Student: How does a binder grip a surface where acidic side chains surround a patch of hydrophobic ones? That is the problem at this largely helical site on a DUF4259 domain-containing protein from Actinomycetes.

The target sequence is: MDKWNTGPFDNEEAAELLDDIKEGAVPLKELLPTKGHRYLESDHGALVVAMAHLAGGNLPEGISDDQVAELQTPEAKDLLRQSLEAVLADGTVSGLYTEWQQEGEAKLHEWKAKSHIDLA

The starting nanobody is: EVQLVESGGGLVQPGGSLRLSCAASGFSLKWYAMSWVRQAPGKGLEWVATIDWRGGWKDYVDSVKGRFTISRDNAKKSLYLQMNSLRAEDTAVYYCARLHDNTGEIEYRGQGTLVTVSS

Co-folded model of the target and the binder:
Amino acid sequence: MDKWNTGPFDNEEAAELLDDIKEGAVPLKELLPTKGHRYLESDHGALVVAMAHLAGGNLPEGISDDQVAELQTPEAKDLLRQSLEAVLADGTVSGLYTEWQQEGEAKLHEWKAKSHIDLA
Amino acid sequence: EVQLVESGGGLVQPGGSLRLSCAASGFSLKWYAMSWVRQAPGKGLEWVATIDWRGGWKDYVDSVKGRFTISRDNAKKSLYLQMNSLRAEDTAVYYCARLHDNTGEIEYRGQGTLVTVSS
């Protein structure tokens, strides 16, 4: 997966999601991992990180709360909290974790720090 | 405007194969589960297959399991149905469809493509 920095939107999957949200044509609720997932591939993990930040109110320029309202419900936040925890946990459950780990421990920790967000 | 355009239908003998294609426009296909449904002469619509937005989950009506394969190519904005070991009862107009998540009712479909399986 193409990525250019360690931030929650600094990858190709997140960038495409944001562009399509601005156009208003994304069924965001349907992109959430199912409850009890065992493994998230790196592209899905990148979407989980991006959606968690949108749910937490970290909105890039051009995106409003109304456009991401499906992610801001208690049910969506609960799934995103669990899924984000898995994405950041280790490479046995997260392809994205493995990809960052292969780039070195410094990059891994920077990515984890930028990707973490508390979802109330 | 959402448009779905089916192609690839035709006349084929029992035991033969066909590959149906569906071209999608007017929406970002990559974010949606997509389905094939069919209508045999004089019958109602029958759900045939569904593929999730990532292509990792697929489901089929029992009568086509092992013979039909649904697939997608999001870069080409396309949905496919590979139909092998065709039988006379597979004769129908086949529609590419986007179904409502909660109801399973057709939200959008194309004009259909006719598949005739005959000796």

Tutor: It has to cover the hydrophobic patch without leaving carboxylates cut off from both water and polar partners. Every structure and binding effect here comes from computation, not from experiment. Numbering is sequential along each chain, with no antibody scheme.

In the nanobody's CDR1, Lys30 pairs with target Glu16, Trp31 lies across the patch, and Tyr32 rests on target Pro27. In CDR2, Trp53 covers target Leu31, His44 and Leu47, while Arg54 pairs with target Glu41 and Asp43. CDR3 places Asp101 against target Glu30.

Student: What does Y32I+W53F do to that parent sequence?

Tutor: It is predicted to impair binding severely. Tyr32 loses the ring that lay on target Pro27, and Trp53 loses the indole NH that bonded to the backbone of target Glu30. The candidate has no reliable modelled placement, and the blame cannot be divided between the substitutions.

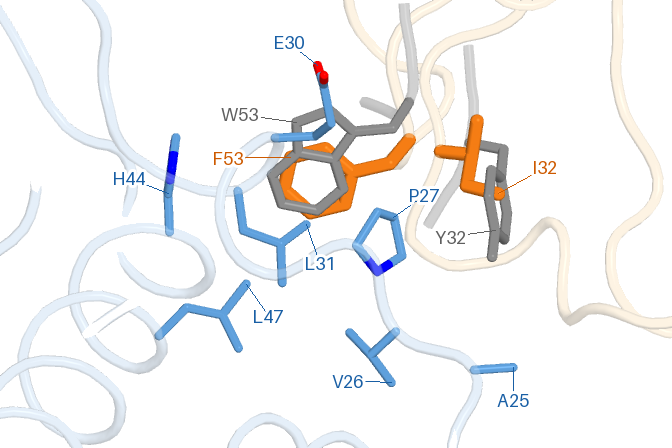
Y32I+W53F near target Pro27, Glu30, Leu31 and His44, with old side chains gray, new ones orange and target residues blue. Here and below, any dashes link polar atoms that lie close in one sampled model; the text counts only contacts that most of the models share.

Student: And S28Y+Y32F, both in CDR1?

Tutor: This is expected to be a much weaker binder. Ser28, which grazes target Asp20, becomes bulky, while the ring over target Pro27 loses its hydroxyl. Either could matter, and the new contacts are too uncertain to say which.

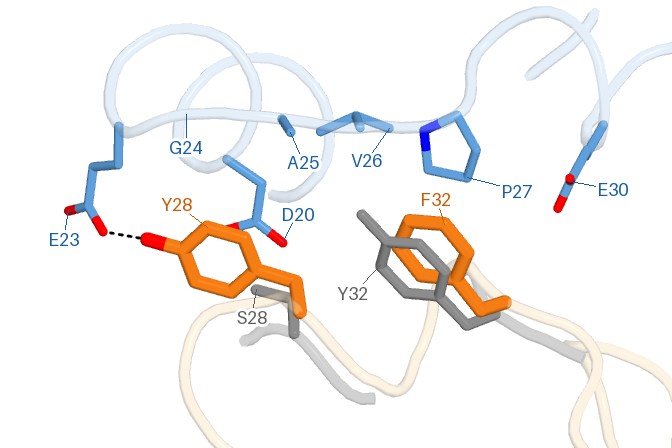
S28Y+Y32F near target Asp20, Ala25 and Pro27.

Student: What about W53F+R54L in CDR2?

Tutor: Predicted binding is about the same, so the parent sequence stays. Phe53 still covers target Leu31, His44 and Leu47, and Leu54 still meets target His44. The backbone hydrogen bond and the salt bridges to target Glu41 and Asp43 vanish, however, and the contacts don't explain why that is tolerated.

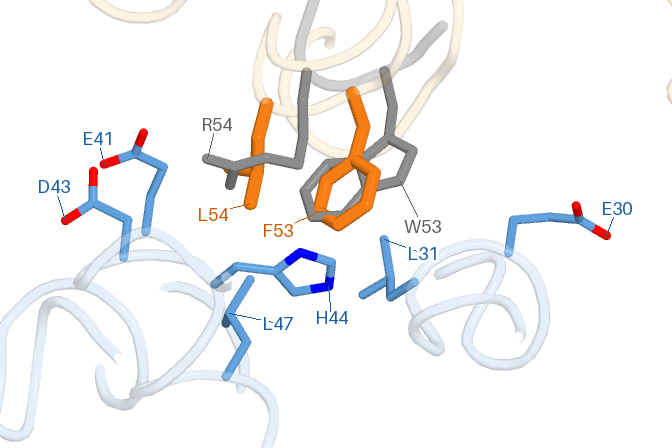
W53F+R54L beside target Leu31, Glu41, Asp43, His44 and Leu47.

Student: How does K30R fare in CDR1?

Tutor: The predicted effect is neutral, and it is not kept. Lysine lies along target Glu16 and pairs with its charge; arginine gives up that packing but bridges to both Glu13 and Glu16. Either long, positive side chain seems to suit these acids.

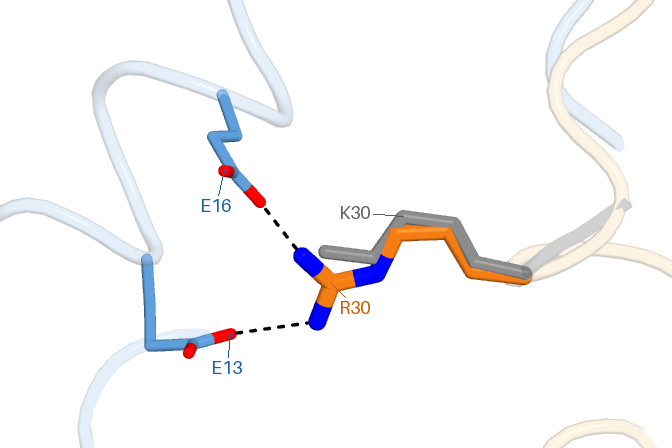
K30R with target Glu13 and Glu16.

Student: And K30H at the same position?

Tutor: That is predicted to weaken binding sharply, leaving no trustworthy bound arrangement. Histidine is shorter and mostly uncharged at neutral pH, so it probably cannot replace the salt bridge to target Glu16.

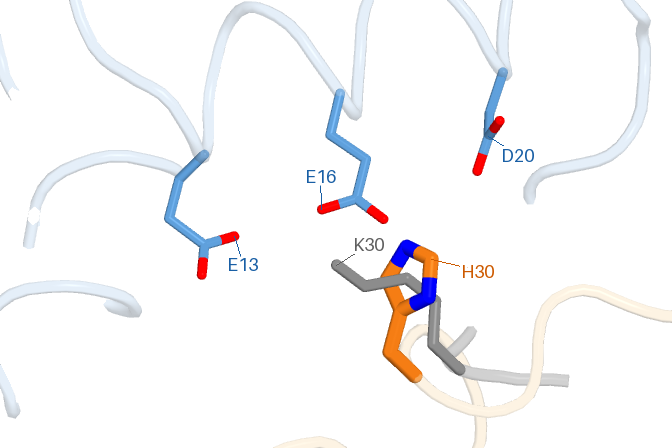
K30H near target Glu13, Glu16 and Asp20.

Student: What happens with S28A?

Tutor: It is predicted to improve binding, and this candidate becomes the parent sequence. Serine only brushed target Asp20, whereas alanine settles against it. A methyl group may fit there more easily because it has no hydroxyl to strip of water.

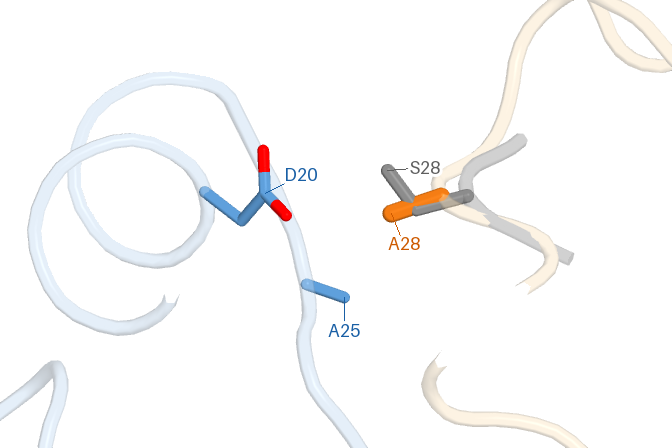
S28A beside target Asp20 and Ala25.

Student: With Ala28 in place, what does K30G do?

Tutor: The predicted effect is strongly negative. In this parent sequence Lys30 pairs with both Glu13 and Glu16 of the target. Glycine removes that side chain and may loosen the loop, and the model no longer positions the nanobody with confidence.

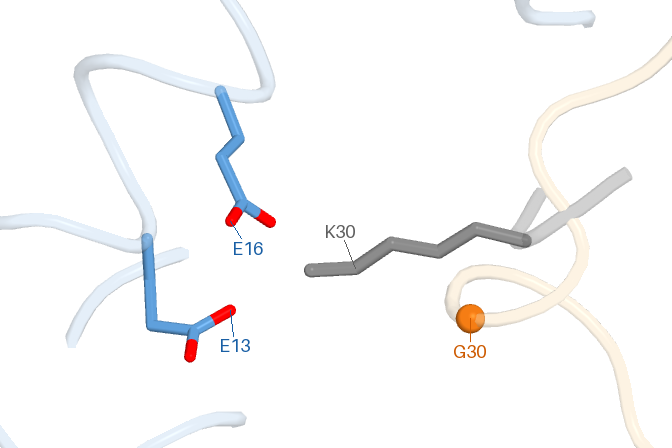
K30G with target Glu13 and Glu16.

Student: And K30V?

Tutor: It too is predicted to diminish binding greatly, with no dependable complex. Valine offers hydrocarbon but has neither the reach nor the charge to pair with the target's glutamates. Of the replacements here, only arginine holds up, which suggests that a long cation is needed.

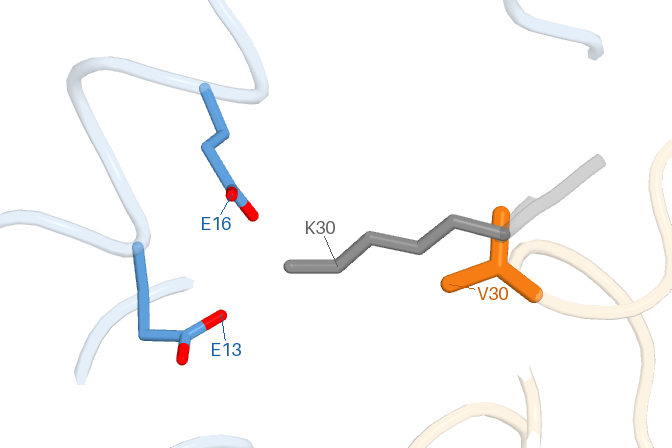
K30V with target Glu13 and Glu16.

Student: What does W53F+R54L do now that the parent sequence carries Ala28?

Tutor: Here it is predicted to impair binding. As before, the hydrophobic contacts survive while the hydrogen bond to target Glu30 and the salt bridges to Glu41 and Asp43 go. Those losses could explain the decline, though not why it appears only now. Tolerance in one background need not carry into another.

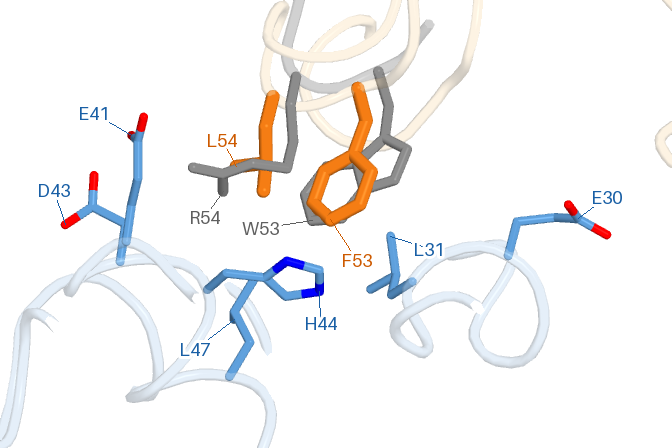
W53F+R54L among target Glu30, Glu41, Asp43 and His44.

Student: How about G56N+W57E, further along CDR2?

Tutor: The pair is predicted to boost binding, and both substitutions are carried forward. Neither original residue has a persistent contact with the target; afterwards Asn56 just grazes target Glu41, and Glu57 still has none. An indirect effect on the loop is possible, but the contacts don't account for the gain, and neither substitution can be credited alone.

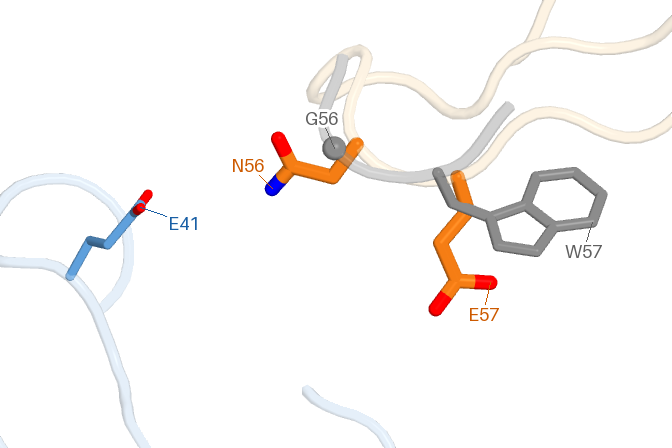
G56N+W57E with target Glu41.

Student: Back in CDR1, what about A28Q?

Tutor: This candidate is expected to be a weaker binder. Glutamine gains a hydrogen bond to target Glu16, but alanine's fit against target Asp20 is gone, and the nanobody's Lys30 no longer lies along Glu16. The new bond apparently fails to repay what it displaces.

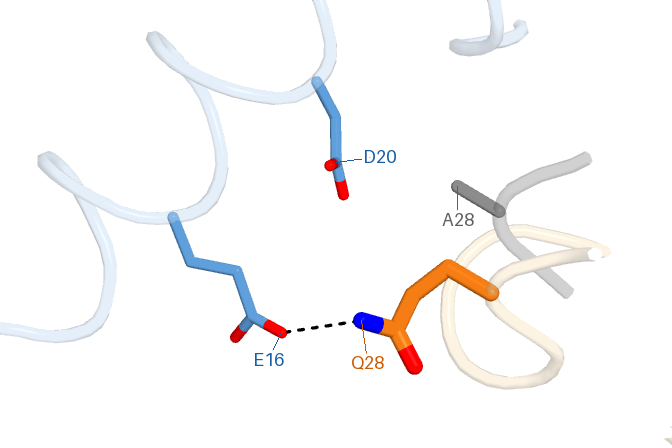
A28Q near target Glu16 and Asp20.

Student: What does R54T do by itself?

Tutor: It is predicted to weaken binding. Arginine pairs with target Glu41 and Asp43 and leans on His44, whereas threonine makes no lasting contact. A short, neutral side chain presumably cannot reach or complement those acids.

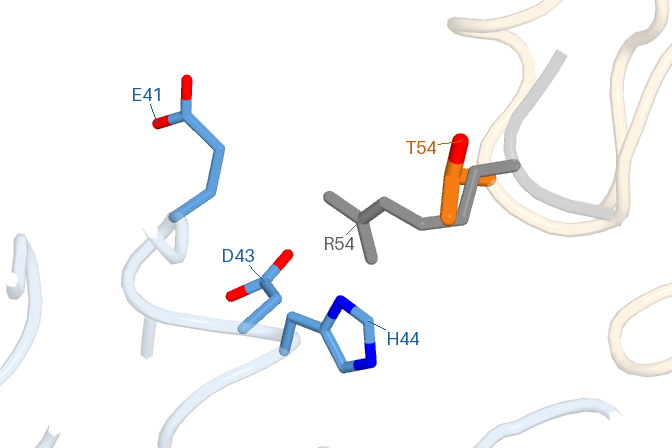
R54T with target Glu41, Asp43 and His44.

Student: And L29I in CDR1?

Tutor: Predicted binding is essentially unchanged, so Leu29 stays. Neither isomer engages the target consistently, and exchanging them probably disturbs the loop very little.

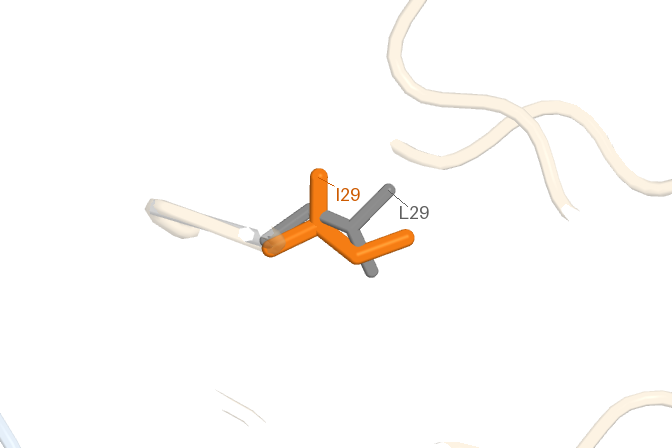
L29I, with no target residue near enough to draw.

Student: Moving to CDR3, how does D101T fare?

Tutor: It is predicted to strengthen binding and joins the parent sequence. Asp101 held a negative charge close to target Glu30. Threonine keeps the contact without the charge, so relief of repulsion is the likely reason.

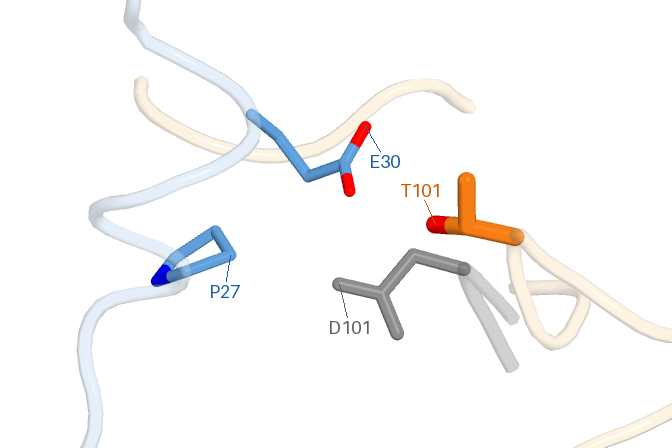
D101T beside target Pro27 and Glu30.

Student: What about W31R in CDR1?

Tutor: The predicted effect is negative. Tryptophan spans target Glu16, Leu17, Asp20, Val26, Pro27, Leu31 and Leu47, and donates a hydrogen bond to Asp20. Arginine forms a salt bridge with Asp20 and retains part of that footprint, but loses Glu16 and Leu47. The nanobody's Lys30 also loses its bridge to target Glu13 and its packing against Glu16. Even on an acidic target, added charge seems a poor trade for a broad ring over the hydrophobic patch.

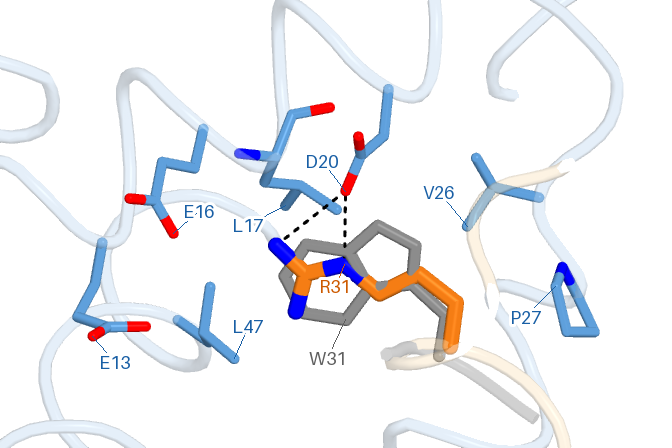
W31R among target Glu16, Leu17, Asp20, Val26, Pro27 and Leu47.

Student: And W53M in CDR2?

Tutor: It is predicted to diminish binding drastically, and no credible placement emerges. Methionine is hydrophobic but flexible, with no flat face for target Leu31, His44 and Leu47 and no donor for the Glu30 backbone. Phenylalanine kept that packing when paired with R54L, so aromatic shape may matter, although it was not enough alongside Y32I.

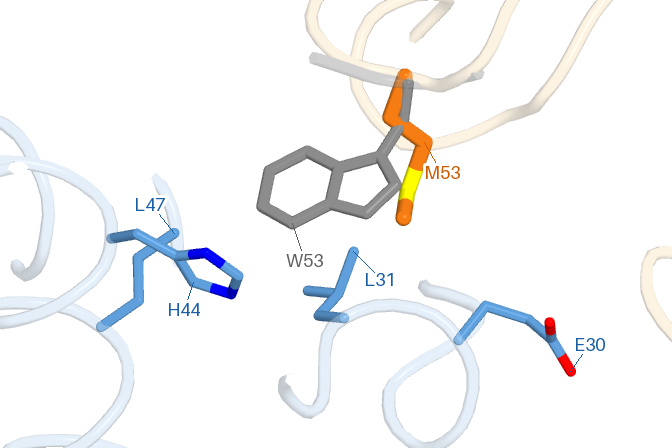
W53M laid onto the earlier design's pose, with target Glu30, Leu31, His44 and Leu47.

Student: What does Y32H do?

Tutor: That substitution is predicted to impair binding. In the current parent sequence, Tyr32 rests on target Pro27 and also hydrogen-bonds to the backbone of Ala25. Histidine keeps the proline contact but loses the bond, plausibly because it cannot reach as far as tyrosine's hydroxyl.

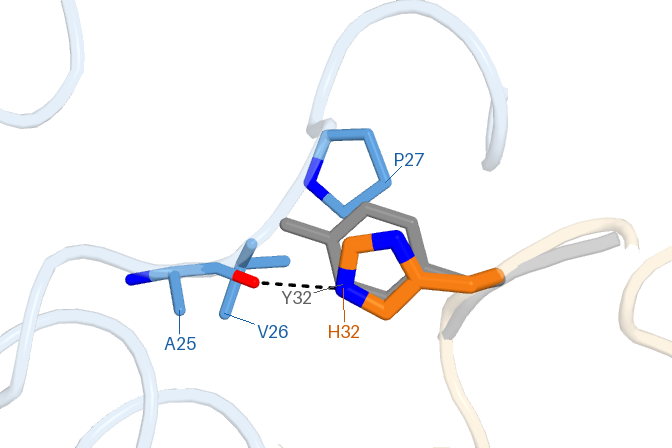
Y32H with target Ala25, Val26 and Pro27.

Student: How does R54I+T101L fare?

Tutor: It is expected to be a far weaker binder. Isoleucine cannot form arginine's salt bridges to target Glu41 and Asp43, and leucine puts a larger, nonpolar group where threonine met target Glu30. The modelled complex is too uncertain to show new contacts, and the two effects cannot be separated.

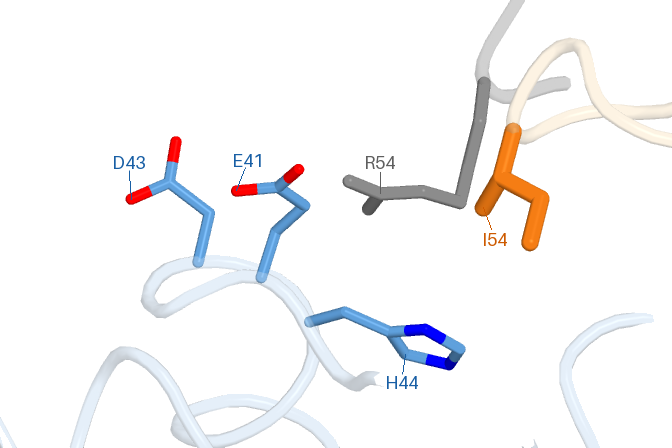
R54I near target Glu41, Asp43 and His44.

Student: Which candidate is best overall?

Tutor: The one carrying S28A+G56N+W57E+D101T. It is expected to be a much stronger binder than the start, though confidence in its predicted interface is only moderate.

Its sequence is: EVQLVESGGGLVQPGGSLRLSCAASGFALKWYAMSWVRQAPGKGLEWVATIDWRGNEKDYVDSVKGRFTISRDNAKKSLYLQMNSLRAEDTAVYYCARLHTNTGEIEYRGQGTLVTVSS

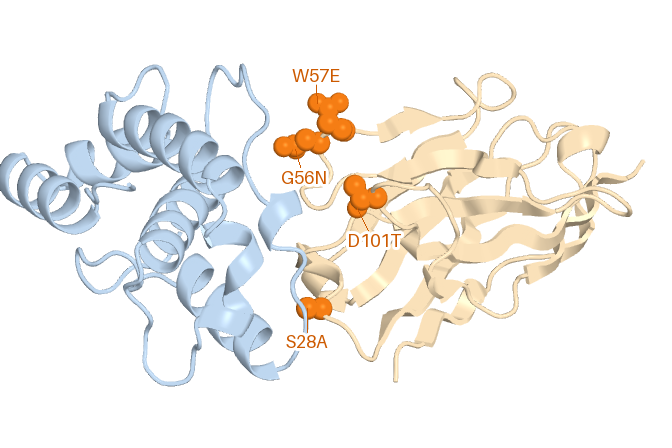
The whole final complex, with the target pale blue, the nanobody pale orange and side chains that differ from the start as orange spheres.

Student: So what does this target want from a binder?

Tutor: The predictions favor an aromatic center flanked by long, positive side chains. The nanobody's Trp31 and Trp53 cover the hydrophobic patch and Tyr32 covers target Pro27, each adding a hydrogen bond. On one flank, lysine or arginine at position 30 meets target Glu13 and Glu16; on the other, Arg54 meets target Glu41 and Asp43. They also favor a small alanine at 28, a neutral threonine at 101 and, for unclear reasons, Asn56 together with Glu57.

They disfavor short, uncharged residues at 30 and, in most candidates, at 54, as well as larger side chains at 28, replacement of the central aromatics, and a negative charge facing target Glu30.